The target is a LysM peptidoglycan-binding domain-containing protein from Heyndrickxia.

Target sequence: MKNEPKPNGDQKYTVVTSVNAYVTAADAKAGKNIKGTVKAGTYFVFNKSDGMINVTTKPGAPGSWINPNENKAAAPVYHSVVKGDTVSELAVKYGASQADIKKWNNLNDDYLIKIGERIRVK

Starting minibinder: SDEEDEKFLNELAELLGIYLYLYYEDPDVSPEEKEKLAKIGKILDEAYMKLEKKIEKKKAAKAQ

Predicted complex (target, then binder):
């Protein structure tokens, strides 16, 4: 059994989409007795045990135990460009920013996209 | 006894579950009450972790 060092009060952990929430580290490791979910966001780390992390919204108050292996980035979403598409409209449709779509696809400052291209939109 | 330790561990887990509901989900808990609950939650977590380690040490000693 490995002992992990206690985190300081400033350590943070980012949940990318969501993860299951557990009352204990043992339950988180086993994937049993799910009590809810921890939504995407950045949290303080209250404690660590056996590779599991207790994440909280306030240092000094225990939160939920989570399994970091469940914290995977969401798969990218791609869109096949058709006549009339613009990056502005696609950003609204998929809940992303134009800047992110530009970055993901290496677009120029004119944000030009071509019919038939498959571009990442989330 | 080992059975009493396991029962107490389960009781602490139940109390931690209640603490989590009161702290994060109950709309009737005031900010002042949350400060008191945070202290209780910390004590419960510490007690749980200590008892869990005690139980694990006993199991390791018996496996020798």
């Amino acid at each position: 059994m490995k002992n992990e060092p206690k985190p300081n009060g400033d350590q943070k952990y980012t949940v990318v989409t969501s993860v299951n929430a557990y009352v204990t580290a043992a339950d988180a490791k086993a994937g049993k007795n799910i009590k809810g979910t921890v939504k995407a966001g950045t949290y303080f780390v209250f404690n660590k045990s056996d590779g599991m992390i207790n994440v909280t919204t306030k240092p000094g108050a225990p939160g939920s135990w989570i399994n970091p292996n469940e914290n995977k980035a969401a798969a990218p979403v791609y869109h096949s460009v058709v006549k009339g598409d613009t990056v502005s409209e696609l950003a609204v449709k998929y809940g992303a920013s134009q800047a992110d779509i530009k970055k993901w696809n290496n677009l120029n400052d004119d944000y030009l996209i071509k019919i038939g291209e498959r571009i990442r939109v989330k | 006894s080992d059975e009493e330790d396991e029962k107490f561990l389960n009781e602490l887990a139940e109390l931690l579950g209640i603490y989590l509901y009161l702290y994060y989900e109950d709309p009737d808990v005031s900010p002042e009450e949350k400060e008191k609950l945070a202290k209780i939650g910390k004590i419960l977590d510490e007690a749980y972790m200590k008892l869990e380690k005690k139980i694990e040490k006993k199991k390791a000693a018996k496996a020798q």

All structures and binding effects described here are predicted by computation rather than measured.

Q: Binder Tyr19, in helix 1, rests on target Pro62 and hydrogen-bonds to its backbone. Binder Glu56, in helix 2, has no lasting target contact. How does Y19E/E56A compare with the parent, here the starting design?

A: Predicted affinity is far lower, and the binder cannot be placed reliably. Glutamate probably substitutes poorly for a ring lying against proline, though E56A may contribute.

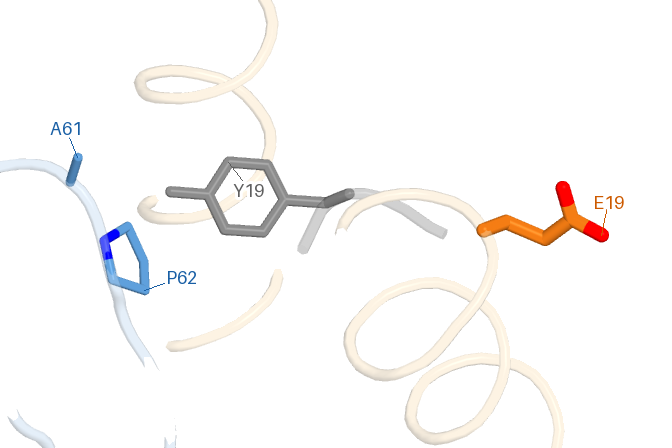
Y19E overlaid on the parent's pose, with the old side chain gray, the new one orange, and target Ala61 and Pro62 blue. Only one of the repeated predictions is pictured each time, with dashes for its possible hydrogen bonds; the text goes by what most predictions agree on, which may be fewer bonds.

Q: Binder Leu20, in helix 1, lies against target Val23 and Gly63, while binder Asp45, in helix 2, meets target Phe46. What does L20Y/D45S do?

A: It is strongly disfavored by the calculation, leaving the binding geometry uncertain. Tyrosine may be too bulky for leucine's place, but serine's effect cannot be separated out.

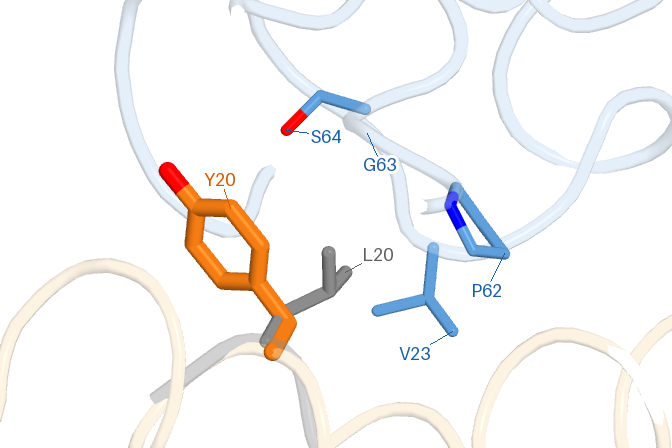
L20Y overlaid on the parent's pose near target Val23, Gly63 and Ser64.

Q: In the binder's helix 2, Met49 grazes target Asn47, Ser49 and Trp65, and Glu52 grazes target Ala26. How does M49N/E52I fare?

A: It scores far below the parent, with no dependable placement. Such light contacts do not explain so large a drop.

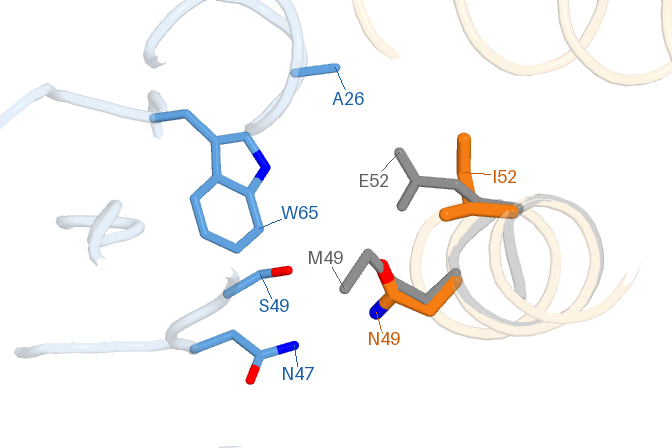
M49N/E52I overlaid on the parent's pose near target Ala26, Asn47, Ser49 and Trp65.

Q: Binder Gly17, in helix 1, just reaches target Val23, as binder Glu52 does target Ala26. What follows from G17V/E52M?

A: The modelled interaction gets much weaker, and no clear arrangement emerges. A branched valine could crowd the target where glycine leaves room, although either mutation may be responsible.

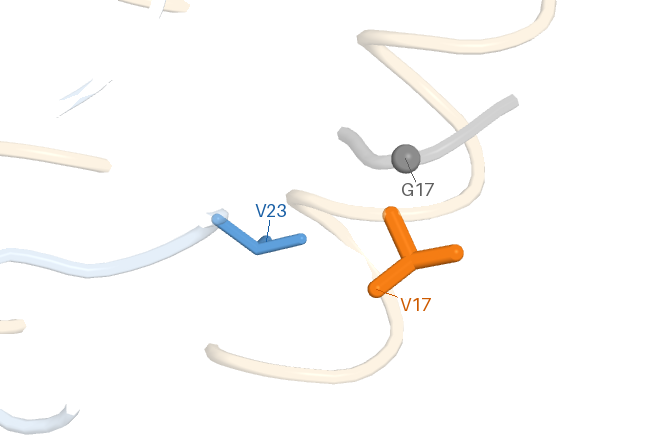
G17V beside target Val23.

Q: Binder Tyr24, in helix 1, hydrogen-bonds to the target's Thr56 and Pro62 backbone and touches its Thr57 and Gly63. Binder Gly41, in helix 2, skims target Pro62. What about Y24M/G41W?

A: The predicted effect is strongly negative, with the complex poorly defined. Methionine lacks tyrosine's ring and hydroxyl, and tryptophan may not fit so close to target Pro62.

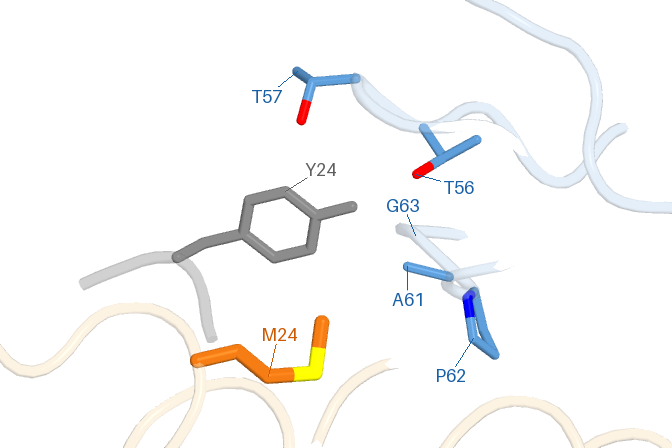
Y24M overlaid on the parent's pose near target Thr56, Thr57, Pro62 and Gly63.

Q: Binder Asp45 lies against target Phe46, while binder Glu46 has no persistent target contact. What does D45F/E46D do?

A: Predicted affinity is far higher, and both mutations enter the parent. Binder Phe45 contacts target Phe46, Asn47, Pro62 and Trp65, and binder Lys42 now reaches that proline too. Binder Asp46 stays off the interface. The likeliest reason, though not isolated, is that this aromatic, largely nonpolar patch suits a phenyl ring better than a carboxylate, which is costly to remove from water.

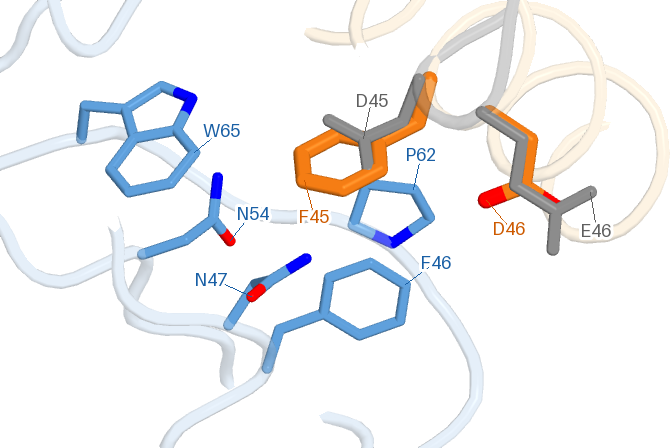
D45F/E46D with target Phe46, Asn47, Pro62 and Trp65.

Q: Binder Ala13, in helix 1, brushes target Val23 and Thr24, and binder Phe45 covers the aromatic patch. How does A13S/F45M compare with the new parent?

A: It scores far below, without a trustworthy docking position. Methionine is nonpolar but flexible, and probably cannot match the ring's broad face. The added serine hydroxyl may also matter.

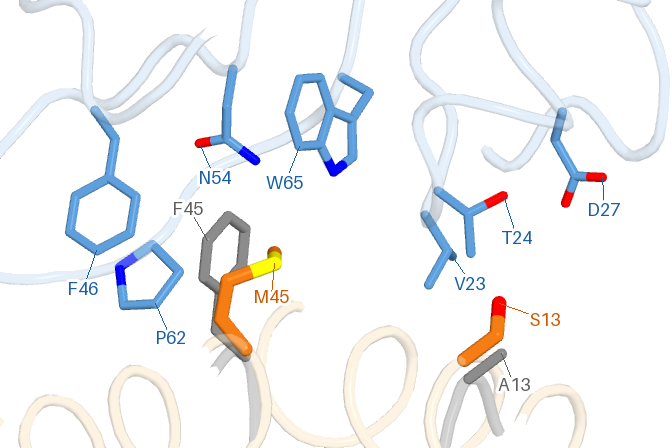
A13S/F45M overlaid on the parent's pose near target Val23, Thr24, Phe46 and Trp65.

Q: Binder Leu20 touches target Val23 and Gly63, and binder Phe45 sits by target Phe46 and Trp65. What is expected of L20E/F45M?

A: The calculation strongly disfavors it and yields no reliable complex. Besides removing the ring, this trial introduces a charge at a nonpolar contact, plausibly a second penalty.

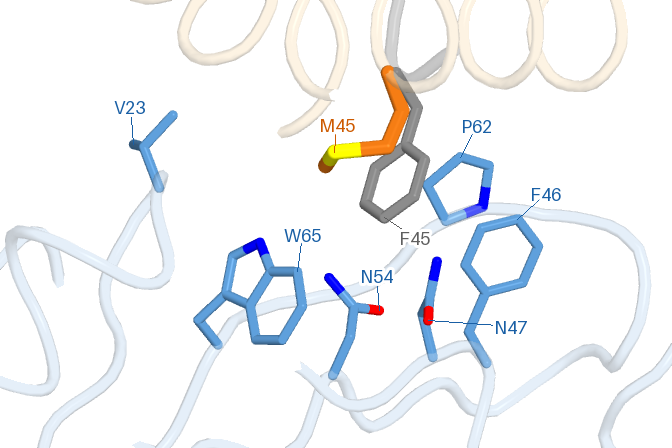
F45M overlaid on the parent's pose near target Phe46, Asn47, Pro62 and Trp65.

Q: G17N/F45M changes the binder's glycine near target Val23 and its phenylalanine on the aromatic patch. What happens?

A: The modelled interaction gets much weaker. The binder shifts, its Asn17 lightly touching target Ala61 and Pro62, and its Met45 retaining only target Phe46. All three F45M variants fall steeply, suggesting that the ring matters, although each carries another mutation.

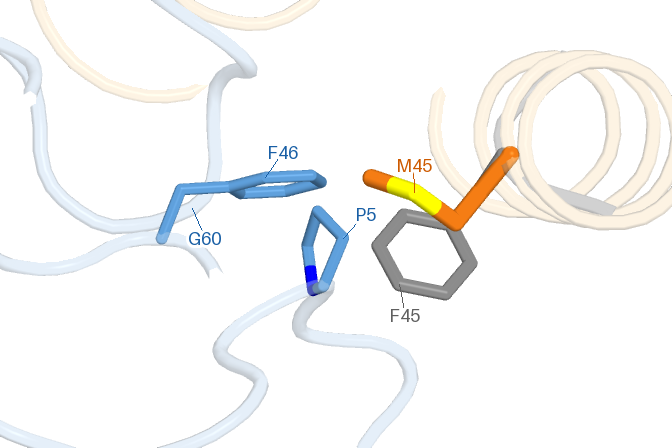
F45M with the parent overlaid on the new pose, near target Pro5, Phe46 and Gly60.

Q: Binder Gly17 grazes target Val23, while binder Leu20 rests against that valine and target Gly63. How does G17A/L20M fare?

A: Predicted affinity is lower. Both new side chains contact target Val23, but binder Met20 meets target Ser64 instead of Gly63, and binder Lys42 loses target Pro62. Even these conservative changes may disturb how the helices sit, outweighing alanine's added contact.

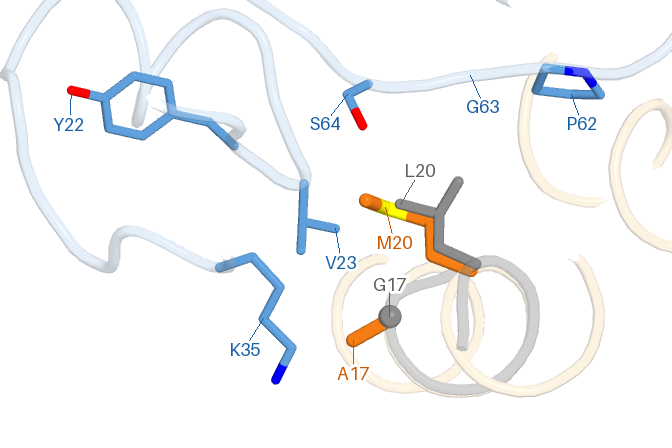
G17A/L20M with target Val23, Pro62, Gly63 and Ser64.

Q: L20Y/F45D replaces the binder's leucine beside target Val23 and Gly63, and returns its residue on the aromatic patch to aspartate. What is the result?

A: The predicted effect is strongly negative, and the binder's position is unresolved. Aspartate presumably forfeits the ring's contacts, while tyrosine may again crowd the leucine site.

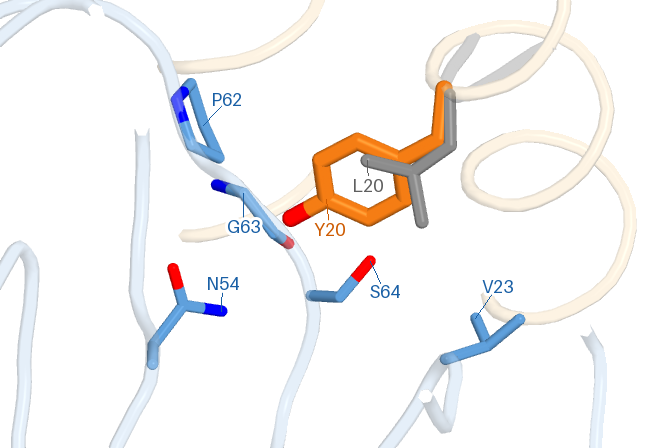
L20Y overlaid on the parent's pose near target Val23, Pro62 and Gly63.

Q: Binder Leu20 contacts target Val23 and Gly63, whereas binder Glu35, in helix 2, has no regular target partner. What does L20E/E35K do?

A: It scores far below the parent, with no settled binding mode. L20E is the likelier cause, since valine and glycine offer nothing to balance a buried charge. An effect of the charge reversal at binder position 35 remains possible.

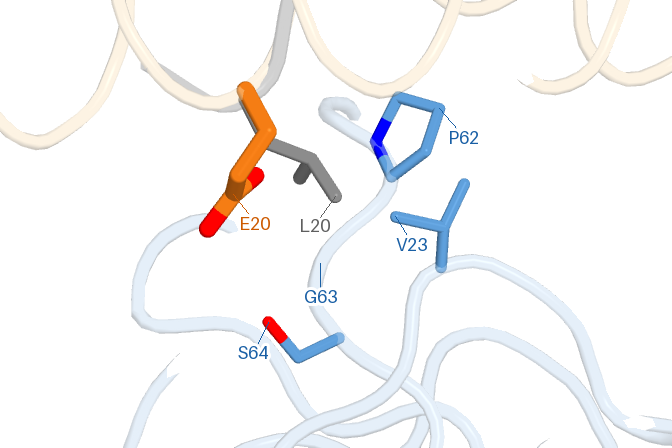
L20E overlaid on the parent's pose near target Val23, Gly63 and Ser64.

Q: Binder Tyr19 lies on target Pro62 and hydrogen-bonds to its backbone, and binder Phe45 spans the aromatic patch. What about Y19F/F45V?

A: Predicted affinity is much lower, and the new contacts cannot be assigned reliably. Phenylalanine lacks the hydroxyl for that hydrogen bond, and valine is probably too short to cover the patch. Either loss could dominate.

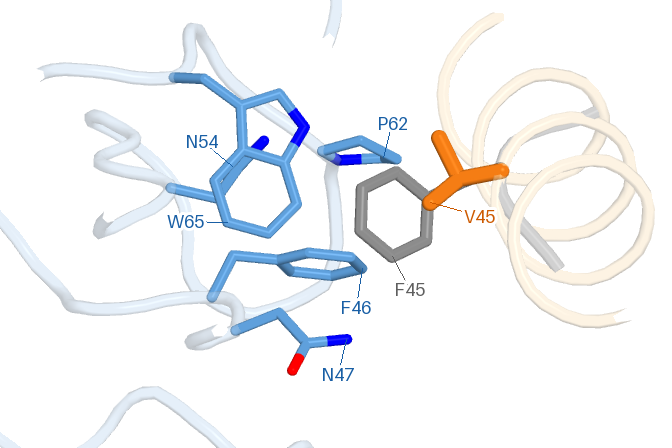
F45V overlaid on the parent's pose near target Phe46, Asn47, Pro62 and Trp65.

Q: Binder Tyr24 hydrogen-bonds to the target's Thr56 and Pro62 backbone and meets its Thr57 and Gly63. Binder Lys57, in helix 2, makes no sustained target contact. How does Y24F/K57A fare?

A: It is favored by the calculation, and both mutations are carried forward. Binder Phe24 gives up the hydrogen bonds and lies against target Pro62 and Gly63, while binder Tyr23 gains contact with target Lys58. Perhaps those bonds did not repay the cost of taking the hydroxyl out of water. Alanine might also help by stabilizing helix 2, so the credit cannot be assigned.

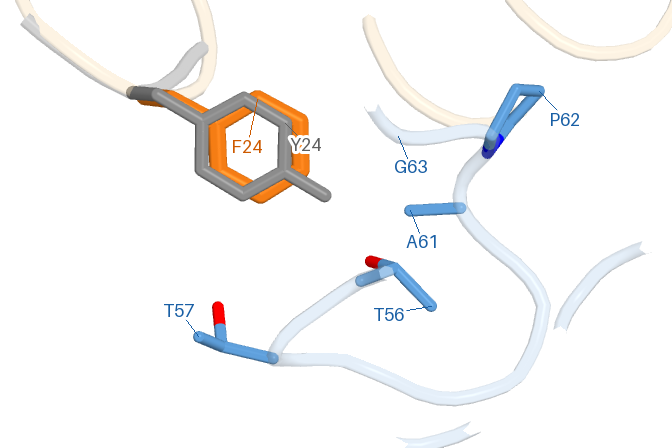
Y24F with target Thr56, Thr57, Pro62 and Gly63.

Q: Binder Gly41 skims target Pro62, and binder Phe45 touches target Phe46, Asn47, Pro62 and Trp65. How does G41L/F45Y compare with the updated parent?

A: The modelled interaction gets far weaker, with no well-defined complex. Leucine may collide with the proline, or tyrosine's hydroxyl may fit the patch poorly. This trial cannot distinguish the two.

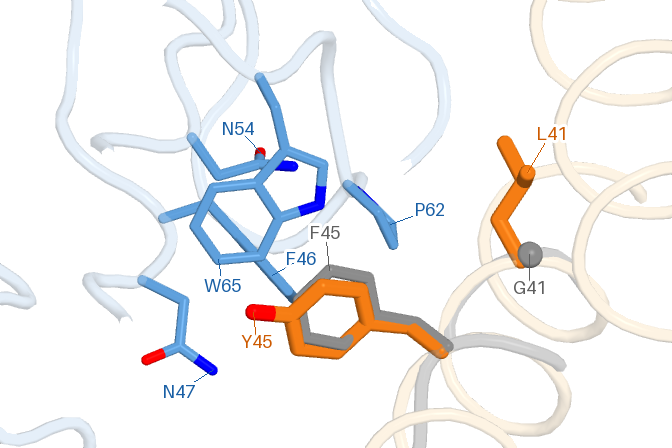
G41L/F45Y overlaid on the parent's pose near target Phe46, Pro62 and Trp65.

Q: Binder Phe24 rests on target Pro62 and Gly63, and binder Ala38, in helix 2, on target Ala61. What follows from F24Y/A38K?

A: It is strongly disfavored by the calculation, and placement becomes uncertain. Earlier parents accommodate tyrosine at position 24, so suspicion falls mainly on the long, charged lysine at a close contact between alanines.

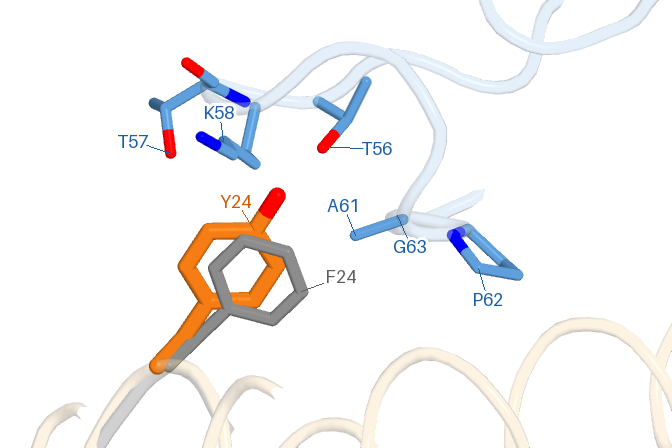
F24Y overlaid on the parent's pose near target Thr56, Ala61, Pro62 and Gly63.

The best design overall carries Y24F/D45F/E46D/K57A. Its predicted affinity is far higher than the starting design's, and its interface is modelled with confidence.

Final sequence: SDEEDEKFLNELAELLGIYLYLYFEDPDVSPEEKEKLAKIGKILFDAYMKLEKKIEAKKAAKAQ

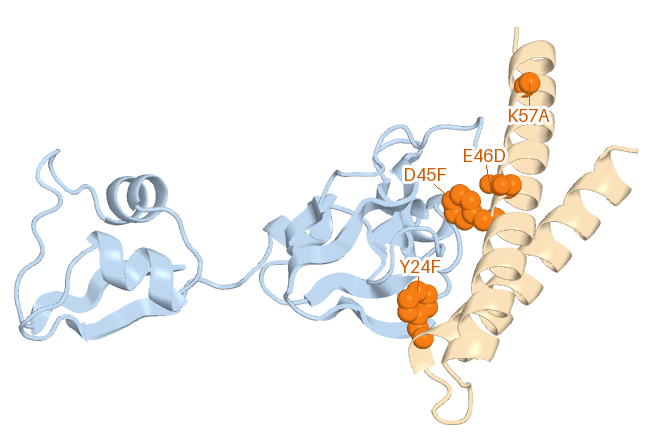
The final complex, with the target pale blue, the binder pale orange, and the Y24F/D45F/E46D/K57A side chains as orange spheres.

For this target, the predictions favor a binder that surrounds the loop from Lys58 to Gly63 with aromatic and nonpolar side chains. On helix 1, that means a tyrosine at 19 hydrogen-bonding to the backbone of target Pro62, a leucine at 20 against target Val23 and Gly63, a tyrosine at 23 against target Lys58 and Ala61, and a ring at 24 that needs no hydroxyl. On helix 2, they favor phenylalanine at 45 on the patch around target Phe46 and Trp65. Binder Ala38, Tyr48 and Met49 complete the surface, meeting target Ala61, Thr24 and Trp65 respectively.

The predictions argue against new charges at binder positions 19, 20 and 38, against enlarging binder Gly17 or Gly41, and against replacing binder Leu20 or Phe45. Because every trial pairs two mutations, each single-position preference remains an inference.